Antibody design against a DUF1902 domain-containing protein

Target, a DUF1902 domain-containing protein from Candidatus Competibacteraceae: MTTLEIRAIWDDEAQVWYSVSDEVPGLCVEARTLDELIDIATALTPELLEANRMTPVDPVQLHITAERTTLAKAA

Starting antibody Fv, numbered sequentially along each chain: VH: EVKLEESGGGLVQPGGSMKLSCVASGFTFERYAMNWVRQSPEKGLEWVAEINKFGSGVGTHYAESVKGRFTISRDDSKSSVYLQMNNLRPEDTGIYYCTRINIPPSNYWGQGTLVTVSA VL: DIVLTQSPASLAVSLGQRATISCRASESVTISKFNLMNWFQQKPGQPPKLLIYSASNLASGVPARFSGSGSGTDFSLNIHPMEEDDIAMYFCQQDTPGSLTFGGGTKLEIK

This is the structural model for those sequences.
Amino acid sequence: MTTLEIRAIWDDEAQVWYSVSDEVPGLCVEARTLDELIDIATALTPELLEANRMTPVDPVQLHITAERTTLAKAA
Amino acid sequence: EVKLEESGGGLVQPGGSMKLSCVASGFTFERYAMNWVRQSPEKGLEWVAEINKFGSGVGTHYAESVKGRFTISRDDSKSSVYLQMNNLRPEDTGIYYCTRINIPPSNYWGQGTLVTVSA
Amino acid sequence: DIVLTQSPASLAVSLGQRATISCRASESVTISKFNLMNWFQQKPGQPPKLLIYSASNLASGVPARFSGSGSGTDFSLNIHPMEEDDIAMYFCQQDTPGSLTFGGGTKLEIK
């Protein structure tokens, strides 16, 4: 099992999650929700690895960590 | 504000060489893949090359029409991306844009620099 | 490479009416549930400007009179109501991993 690290970071100005990864070249994705980001990163990573001739011999899993800062005040 | 500014275009004879530069500002440059896209009346918009944060080698990709003739490079300390163009042909004539193209929603283009390959 | 065929190449639409531009891909640009098709507007002397991403989402600052739809290989851009500011070239663009290609463009004019 090959594990690849992806960070999801909330951009409060743009109102999107964006991906940061040192291990998946070309993974520059943004999404409005974290679940959507995870889905698009999961769908595109094998294609990106193949396009970059980095396809591992093992199955691939993604370890995704997320960061977001928010105010604890009623909406 | 994101800004991309190309330079280095001009007139060159077939078989000649030229190097384009693009200076970026307003974002964390080293985080993003950068691209060159060209536009001509005959071929429209055409992707040329990409460089991601892994740099030359595994981090560079080229359109088939330019492989072996063009080299994309980056200098993160200067927030700059370059396109070295060798053995130029008339069909390489066009406006060359420096772009930050992501899957999606942000997409930024420079104003372009004109390259004319003519005898 | 994935070939994008736009139709029509040129379109004249009366003010206030609907303009529809089509883009057909030579192979699917849908991966899982994601449609990797974008639309750009280009006015003379300017670089292309993103209008629609992922087939149907409006880019920031784009008026609601623009809309996009489609999946797989067939996509369309819709402008209603047509305004003078919408006179431009329009391009579809796909960015599936390993491939980045553009449609041939559609010139939109006022009838």

All structures and binding outcomes here are computed predictions, and none has been measured.

1. With heavy-chain Lys53 to Gln and Ile101 to Phe, the mutant is predicted to bind much more tightly. The starting antibody has no reliable placement on the target. Now Gln53 in CDR-H2 hydrogen-bonds to the backbone of the target's Gly26, and Phe101 in CDR-H3 rests against the target's Cys28. A neutral amide suits exposed loop backbone, though either change could drive the gain. Both are kept.

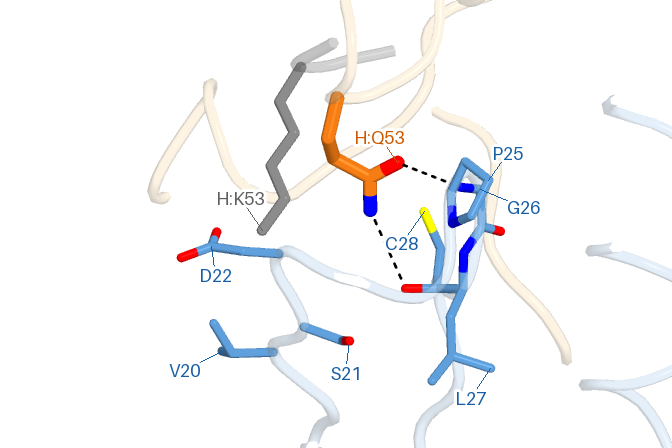
Heavy-chain Lys53 to Gln near the target's Pro25 and Gly26, with the old side chain gray, the new one orange and target residues blue. Dashes in these pictures mark polar contacts in a single prediction; the text goes by what most predictions agree on, which may be fewer bonds.

2. Heavy-chain Arg31 to Val and Ile103 to Tyr send computed binding up. Val31 in CDR-H1 keeps arginine's contacts with the target's Tyr18 and Val20, minus a hydrogen bond to Tyr18. Tyr103 in CDR-H3, like isoleucine, pairs its backbone with the target's Cys28 and Glu30 and touches Leu44. The gain may come from neighbors: heavy-chain Tyr32 and Ser106 now reach the target's Glu30, and heavy-chain Asn102 replaces Phe101 against Cys28. This becomes the best design so far.

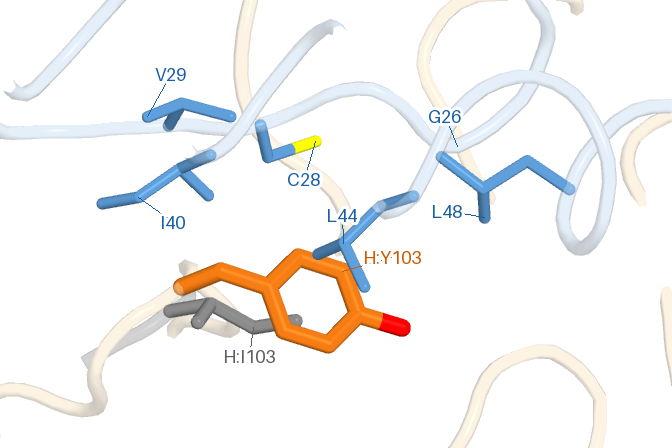
Heavy-chain Ile103 to Tyr beside the target's Cys28, Val29 and Leu44.

3. Changing heavy-chain Val58 to Tyr and Tyr103 to His gives a mutant that is inferior by the score. Val58 only grazes the target's Asn52, whereas tyrosine lies against Met54. His103 keeps the backbone pairing and the contact with the target's Leu44, but heavy-chain Ser106 loses its bond to Glu30. The more polar histidine may suit the leucine less well. Neither change is kept.

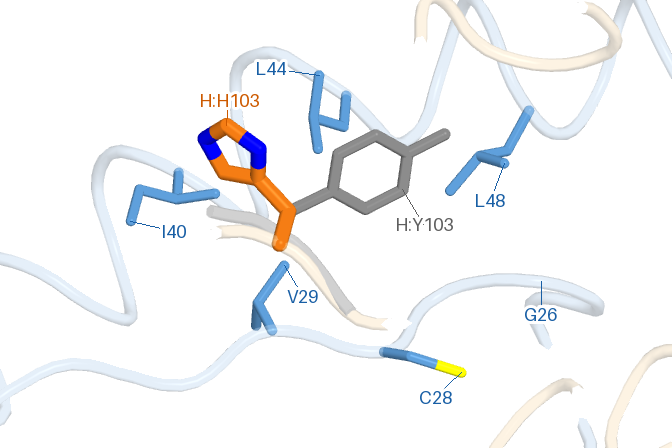
Heavy-chain Tyr103 to His beside the target's Cys28 and Leu44.

4. Heavy-chain Pro104 to Asn with light-chain Pro97 to Met lowers computed binding sharply. Asn104 gains a backbone hydrogen bond to the target's Glu30, which proline hardly reaches. In CDR-L3, Pro97 sits on the target's helix at Leu44, Glu47 and Leu48, and methionine misses Leu44. Removing two prolines probably loosens both loops, and the pair is dropped.

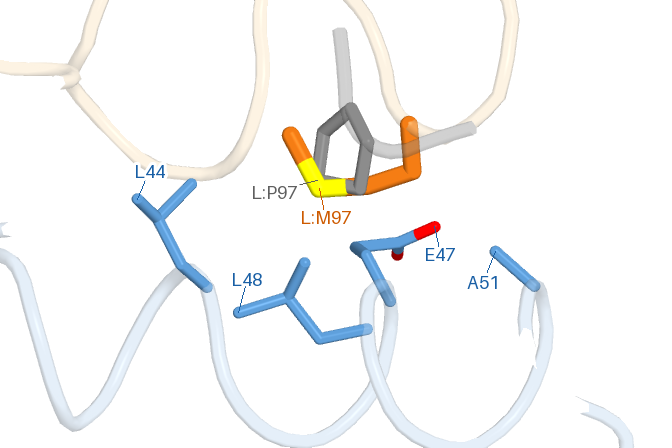
Light-chain Pro97 to Met at the target's Leu44, Glu47 and Leu48.

5. The mutant with heavy-chain Asn52 to Ile, heavy-chain Gln53 to Ser and light-chain Ser32 to Tyr is predicted to bind far more weakly. Ile52 retains contact with the target's Pro25 and Gly26, and Tyr32 leans more fully on Ala43. However, Gln53 bonds to the target's backbone at Ser21, Val24 and Gly26, and serine, probably too short, holds none of these. Heavy-chain Phe54 also slips off the target's Glu23 and Val24. All three are discarded.

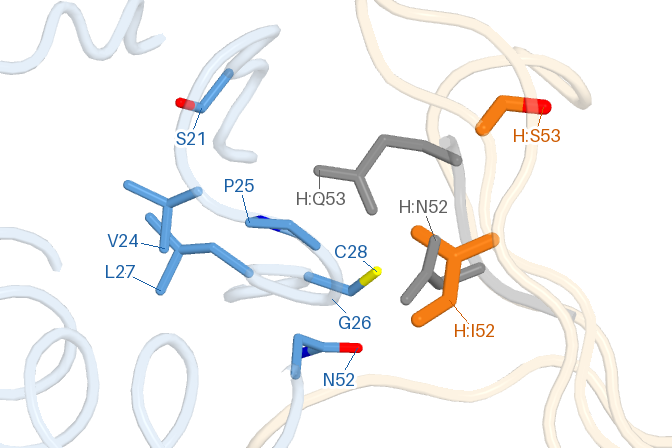
Heavy-chain Gln53 to Ser and Asn52 to Ile along the target's Ser21, Val24, Pro25 and Gly26.

6. Computed binding goes down steeply with heavy-chain Tyr103 to Phe and light-chain Pro97 to Ala. Phe103 keeps tyrosine's contacts and adds the target's Ile40. Ala97 loses the target's Leu44, and light-chain Ile31 leaves Ala43 and Leu44. A looser hold on the helix is the likelier cause, though the missing hydroxyl may matter. The mutant is set aside.

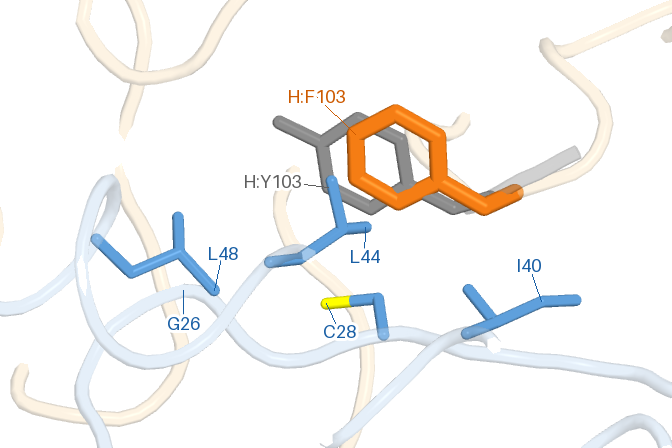
Heavy-chain Tyr103 to Phe near the target's Ile40 and Leu44.

7. Heavy-chain Tyr32 to His plus light-chain Pro97 to Asp is far inferior by the score. His32 trades tyrosine's hydrogen bond to the target's Glu30 for contact with Cys28. Asp97 makes no lasting contact, plausibly because a carboxylate is unwelcome beside the target's Glu47 and two leucines. Neither carries forward.

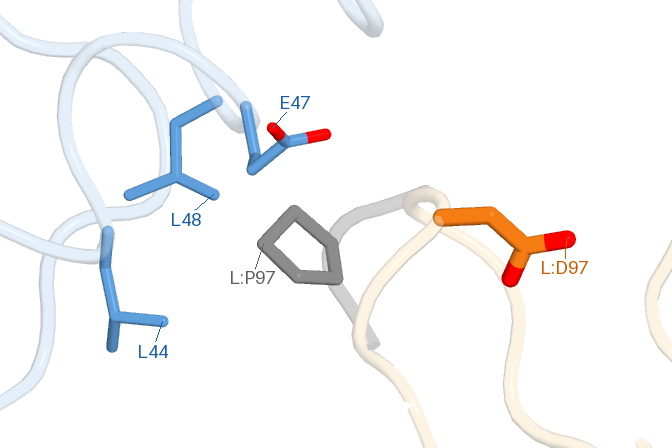
Light-chain Pro97 to Asp near the target's Leu44, Glu47 and Leu48.

8. Combining heavy-chain Asn52 to Glu with light-chain Lys33 to Asn and Pro97 to Glu makes predicted binding much weaker. The antibody can no longer be placed reliably. Lys33 in CDR-L1 normally forms a salt bridge with the target's Asp39, and removing it while adding two acids probably works against this acidic surface. The mutant is dropped.

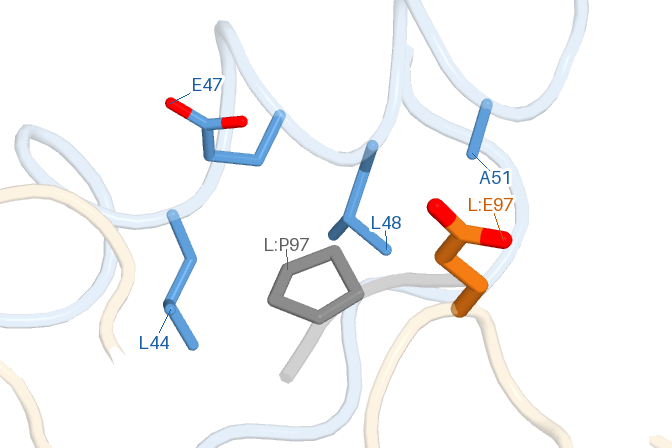
Light-chain Pro97 to Glu near the target's Leu44, Glu47 and Leu48.

9. For heavy-chain Phe54 to Arg with light-chain Leu36 to Ile, computed binding falls a long way. Phe54 covers the target's Asp22, Glu23, Val24, Pro25 and Met54, while arginine only brushes Asp22. Despite the nearby acids, this patch seems to prefer a flat, nonpolar ring to a positive charge. Ile36 gives up only a marginal contact with the target's Leu44. Both are left behind.

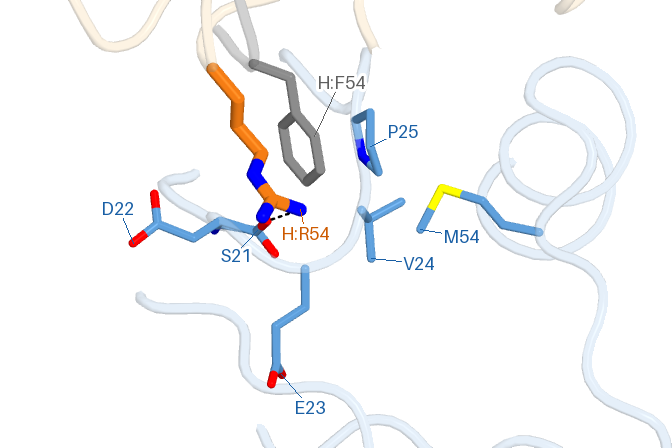
Heavy-chain Phe54 to Arg at the target's Asp22 to Pro25 and Met54.

10. Light-chain Phe34 to Gly and Gly98 to Ala yield a mutant predicted to bind far more weakly. No dependable complex emerges. Glycine removes the ring that lies on the target's Asp39, Ile40 and Ala43. Gly98 scarcely meets the target's Ala51, but alanine there could strain the loop. Neither is retained.

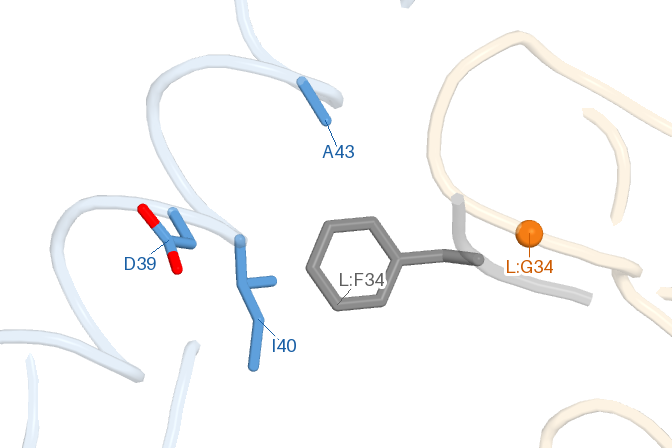
Light-chain Phe34 to Gly, overlaid on the earlier design's pose, by the target's Asp39, Ile40 and Ala43.

11. Heavy-chain Tyr32 to Phe, Val58 to Ile and Tyr103 to Ser together are greatly inferior by the score. Phe32 lacks the hydroxyl that bonds to the target's Glu30 and shifts to Tyr18 and Cys28. Ile58 stays peripheral. Ser103 keeps the backbone pairing but loses the target's Leu44, suggesting that this position needs bulk as well. The set is discarded.

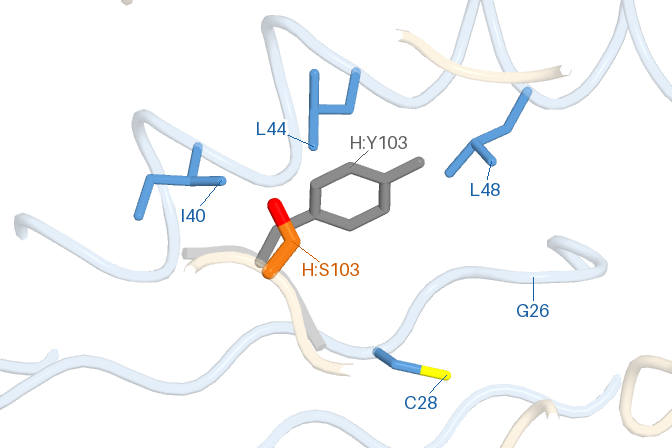
Heavy-chain Tyr103 to Ser near the target's Cys28 and Leu44.

12. With heavy-chain Phe54 to Ser and Ser106 to Tyr, computed binding drops heavily. The model finds no convincing placement. Serine is likely too small to cover the target's loop around Pro25, and tyrosine may crowd the spot where Ser106 bonds to the target's Glu30. The best design so far stands.

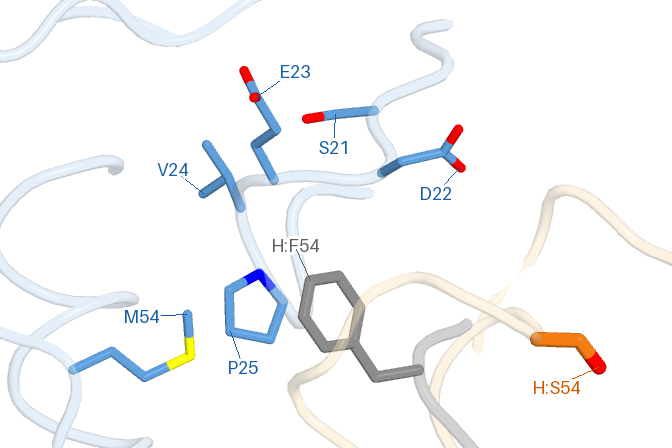
Heavy-chain Phe54 to Ser, overlaid on the earlier design's pose, by the target's Asp22 to Pro25 and Met54.

13. Heavy-chain Tyr32 to Phe and Gln53 to Asn leave the mutant predicted to bind much more weakly. Phe32 still touches the target's Glu30 but cannot hydrogen-bond to it, and heavy-chain Ser106 lets go of it too. The shorter Asn53 bonds to the target's Ser21 and Gly26 but misses Val24 and Pro25. These small losses may add up, and both changes are dropped.

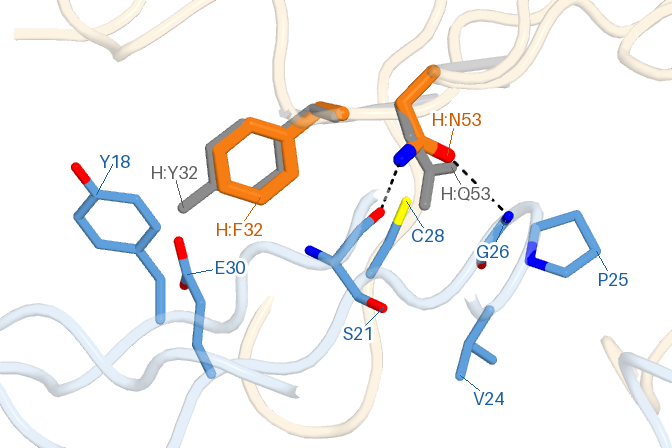
Heavy-chain Gln53 to Asn and Tyr32 to Phe near the target's Ser21, Val24, Gly26 and Glu30.

14. Computed binding goes down with heavy-chain Phe54 to Asn and Phe101 to Leu. Asn54 merely skims the target's Pro25 where the ring covers a broad patch, and heavy-chain Gln53 exchanges its bonds to the target's Ser21 and Val24 for one to Leu27. Both residues at 101 make only faint contact, so position 54 is the likelier cause. Neither is kept.

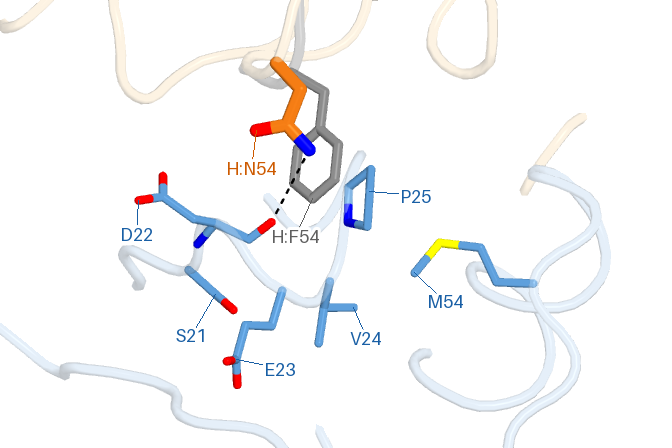
Heavy-chain Phe54 to Asn at the target's Asp22 to Pro25 and Met54.

15. The pairing of heavy-chain Gln53 to Val and Pro104 to Arg is far inferior by the score. Its position on the target is uncertain. Valine has no side-chain group to bond with the target's loop backbone, and losing proline may unsettle CDR-H3, even with the target's Glu30 nearby as a possible partner for arginine. The pair is set aside.

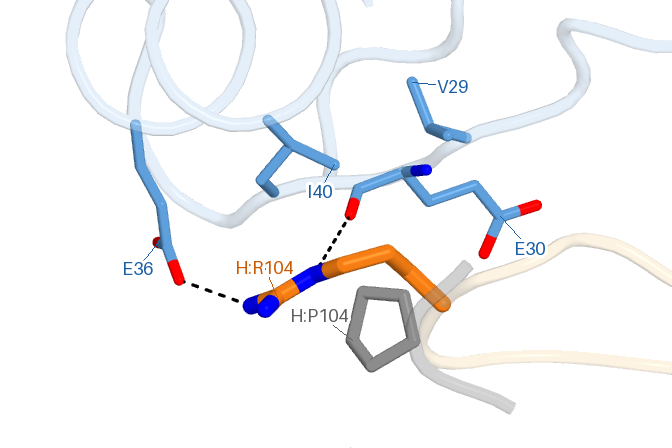
Heavy-chain Pro104 to Arg near the target's Glu30 and Ile40.

16. A mutant carrying heavy-chain Gln53 to Lys, heavy-chain Phe54 to Tyr and light-chain Pro97 to Ala is predicted to bind far more weakly. As with the starting antibody, which also has Lys53, no trustworthy complex forms. The changes probably disturb the hold on both the target's loop and its helix, so the added hydroxyl at 54 cannot be judged alone. None carries forward.

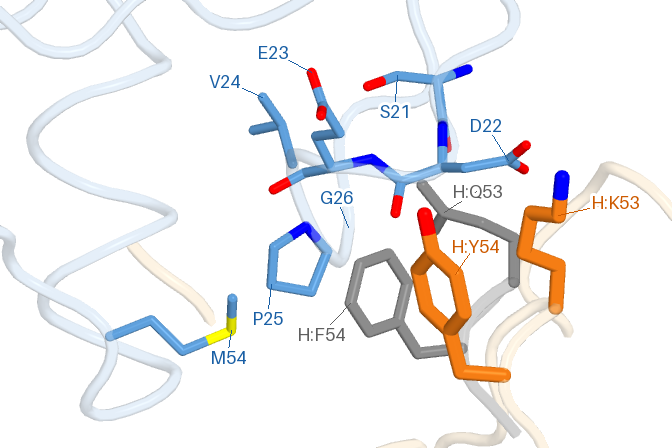
Heavy-chain Phe54 to Tyr and Gln53 to Lys, overlaid on the earlier design's pose, along the target's Ser21 to Gly26.

17. Heavy-chain Tyr103 to Leu with light-chain Phe34 to Thr and Gly98 to Asp brings a large fall in computed binding. The placement is again unreliable. The similarly aliphatic Ile103 supports a complex in the first mutant, so suspicion falls more on losing the ring against the target's Ile40 and Ala43, or on adding an acid near its helix. The mutant is dropped.

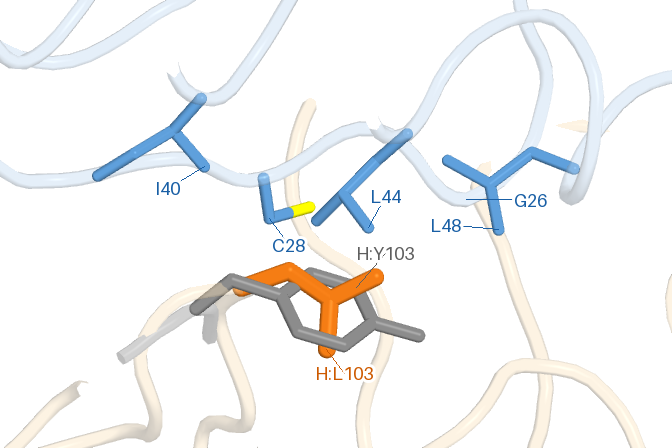
Heavy-chain Tyr103 to Leu near the target's Ile40 and Leu44.

18. With heavy-chain Val31 to Arg, Ala33 to Ile and Asn52 to Phe, the mutant is predicted to bind more tightly. The restored Arg31 still touches the target's Tyr18 and now forms salt bridges with Asp11 and Glu30, which it lacks in the first mutant. Ile33 presses on the target's Cys28, which alanine hardly reaches, and Phe52 takes over the contacts with Pro25 and Gly26. Heavy-chain His61 gains a backbone bond to the target's Ala51, while heavy-chain Gln53 loses Ser21, Val24 and Pro25. Charge pairing and fuller packing plausibly outweigh those losses, although no change is tested alone. All three are kept.

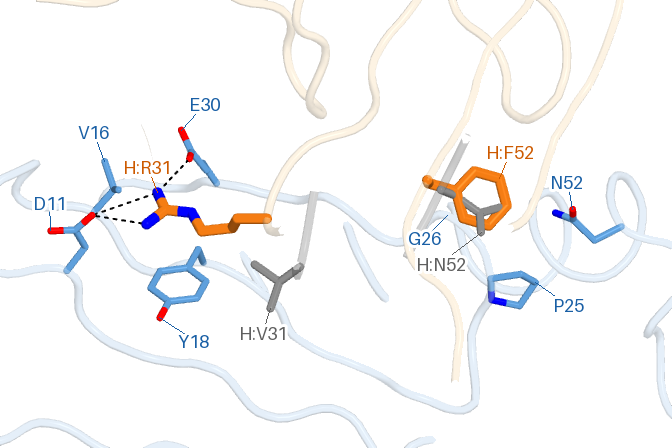
Heavy-chain Val31 to Arg and Asn52 to Phe near the target's Asp11, Tyr18, Pro25, Gly26 and Glu30.

This last mutant is the best overall, with a confidently modelled interface and far tighter predicted binding than the start. It differs by heavy-chain Ile33, Phe52, Gln53, Phe101 and Tyr103.

Final design: VH: EVKLEESGGGLVQPGGSMKLSCVASGFTFERYIMNWVRQSPEKGLEWVAEIFQFGSGVGTHYAESVKGRFTISRDDSKSSVYLQMNNLRPEDTGIYYCTRFNYPPSNYWGQGTLVTVSA VL: DIVLTQSPASLAVSLGQRATISCRASESVTISKFNLMNWFQQKPGQPPKLLIYSASNLASGVPARFSGSGSGTDFSLNIHPMEEDDIAMYFCQQDTPGSLTFGGGTKLEIK

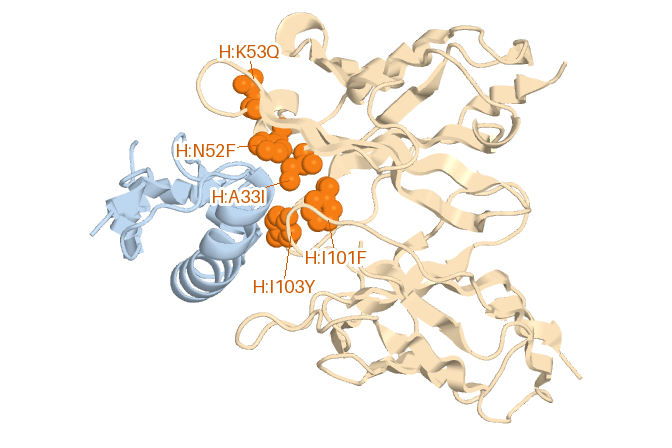
The final complex, with the target pale blue, the antibody pale orange and side chains that differ from the start as orange spheres.

The predictions favor holding the target's strand, loop and helix together. At the strand, heavy-chain Tyr103 pairs backbones with the target's Cys28 and Glu30 while its bulk reaches Leu44. Heavy-chain Ile33 and Asn102 flank Cys28, and heavy-chain Arg31 and Tyr32 offer a positive charge and a hydroxyl to Glu30. The target's loop from Asp22 to Gly26 is best served by nonpolar rings at heavy-chain 52 and 54, with glutamine preferred at 53, although its bonds vary between designs.

Along the helix, the predictions favor light-chain Lys33 opposite the target's Asp39, and nonpolar light-chain Ile31, Phe34 and Pro97 over the stretch from Ile40 to Leu48. Heavy-chain His61 adds hydrogen bonds at the target's Ala51 and Asn52. With the caution that every mutant combines changes, the predictions argue against adding acids at this interface, trading the contacting rings for small or polar side chains, and replacing heavy-chain Pro104 or light-chain Pro97.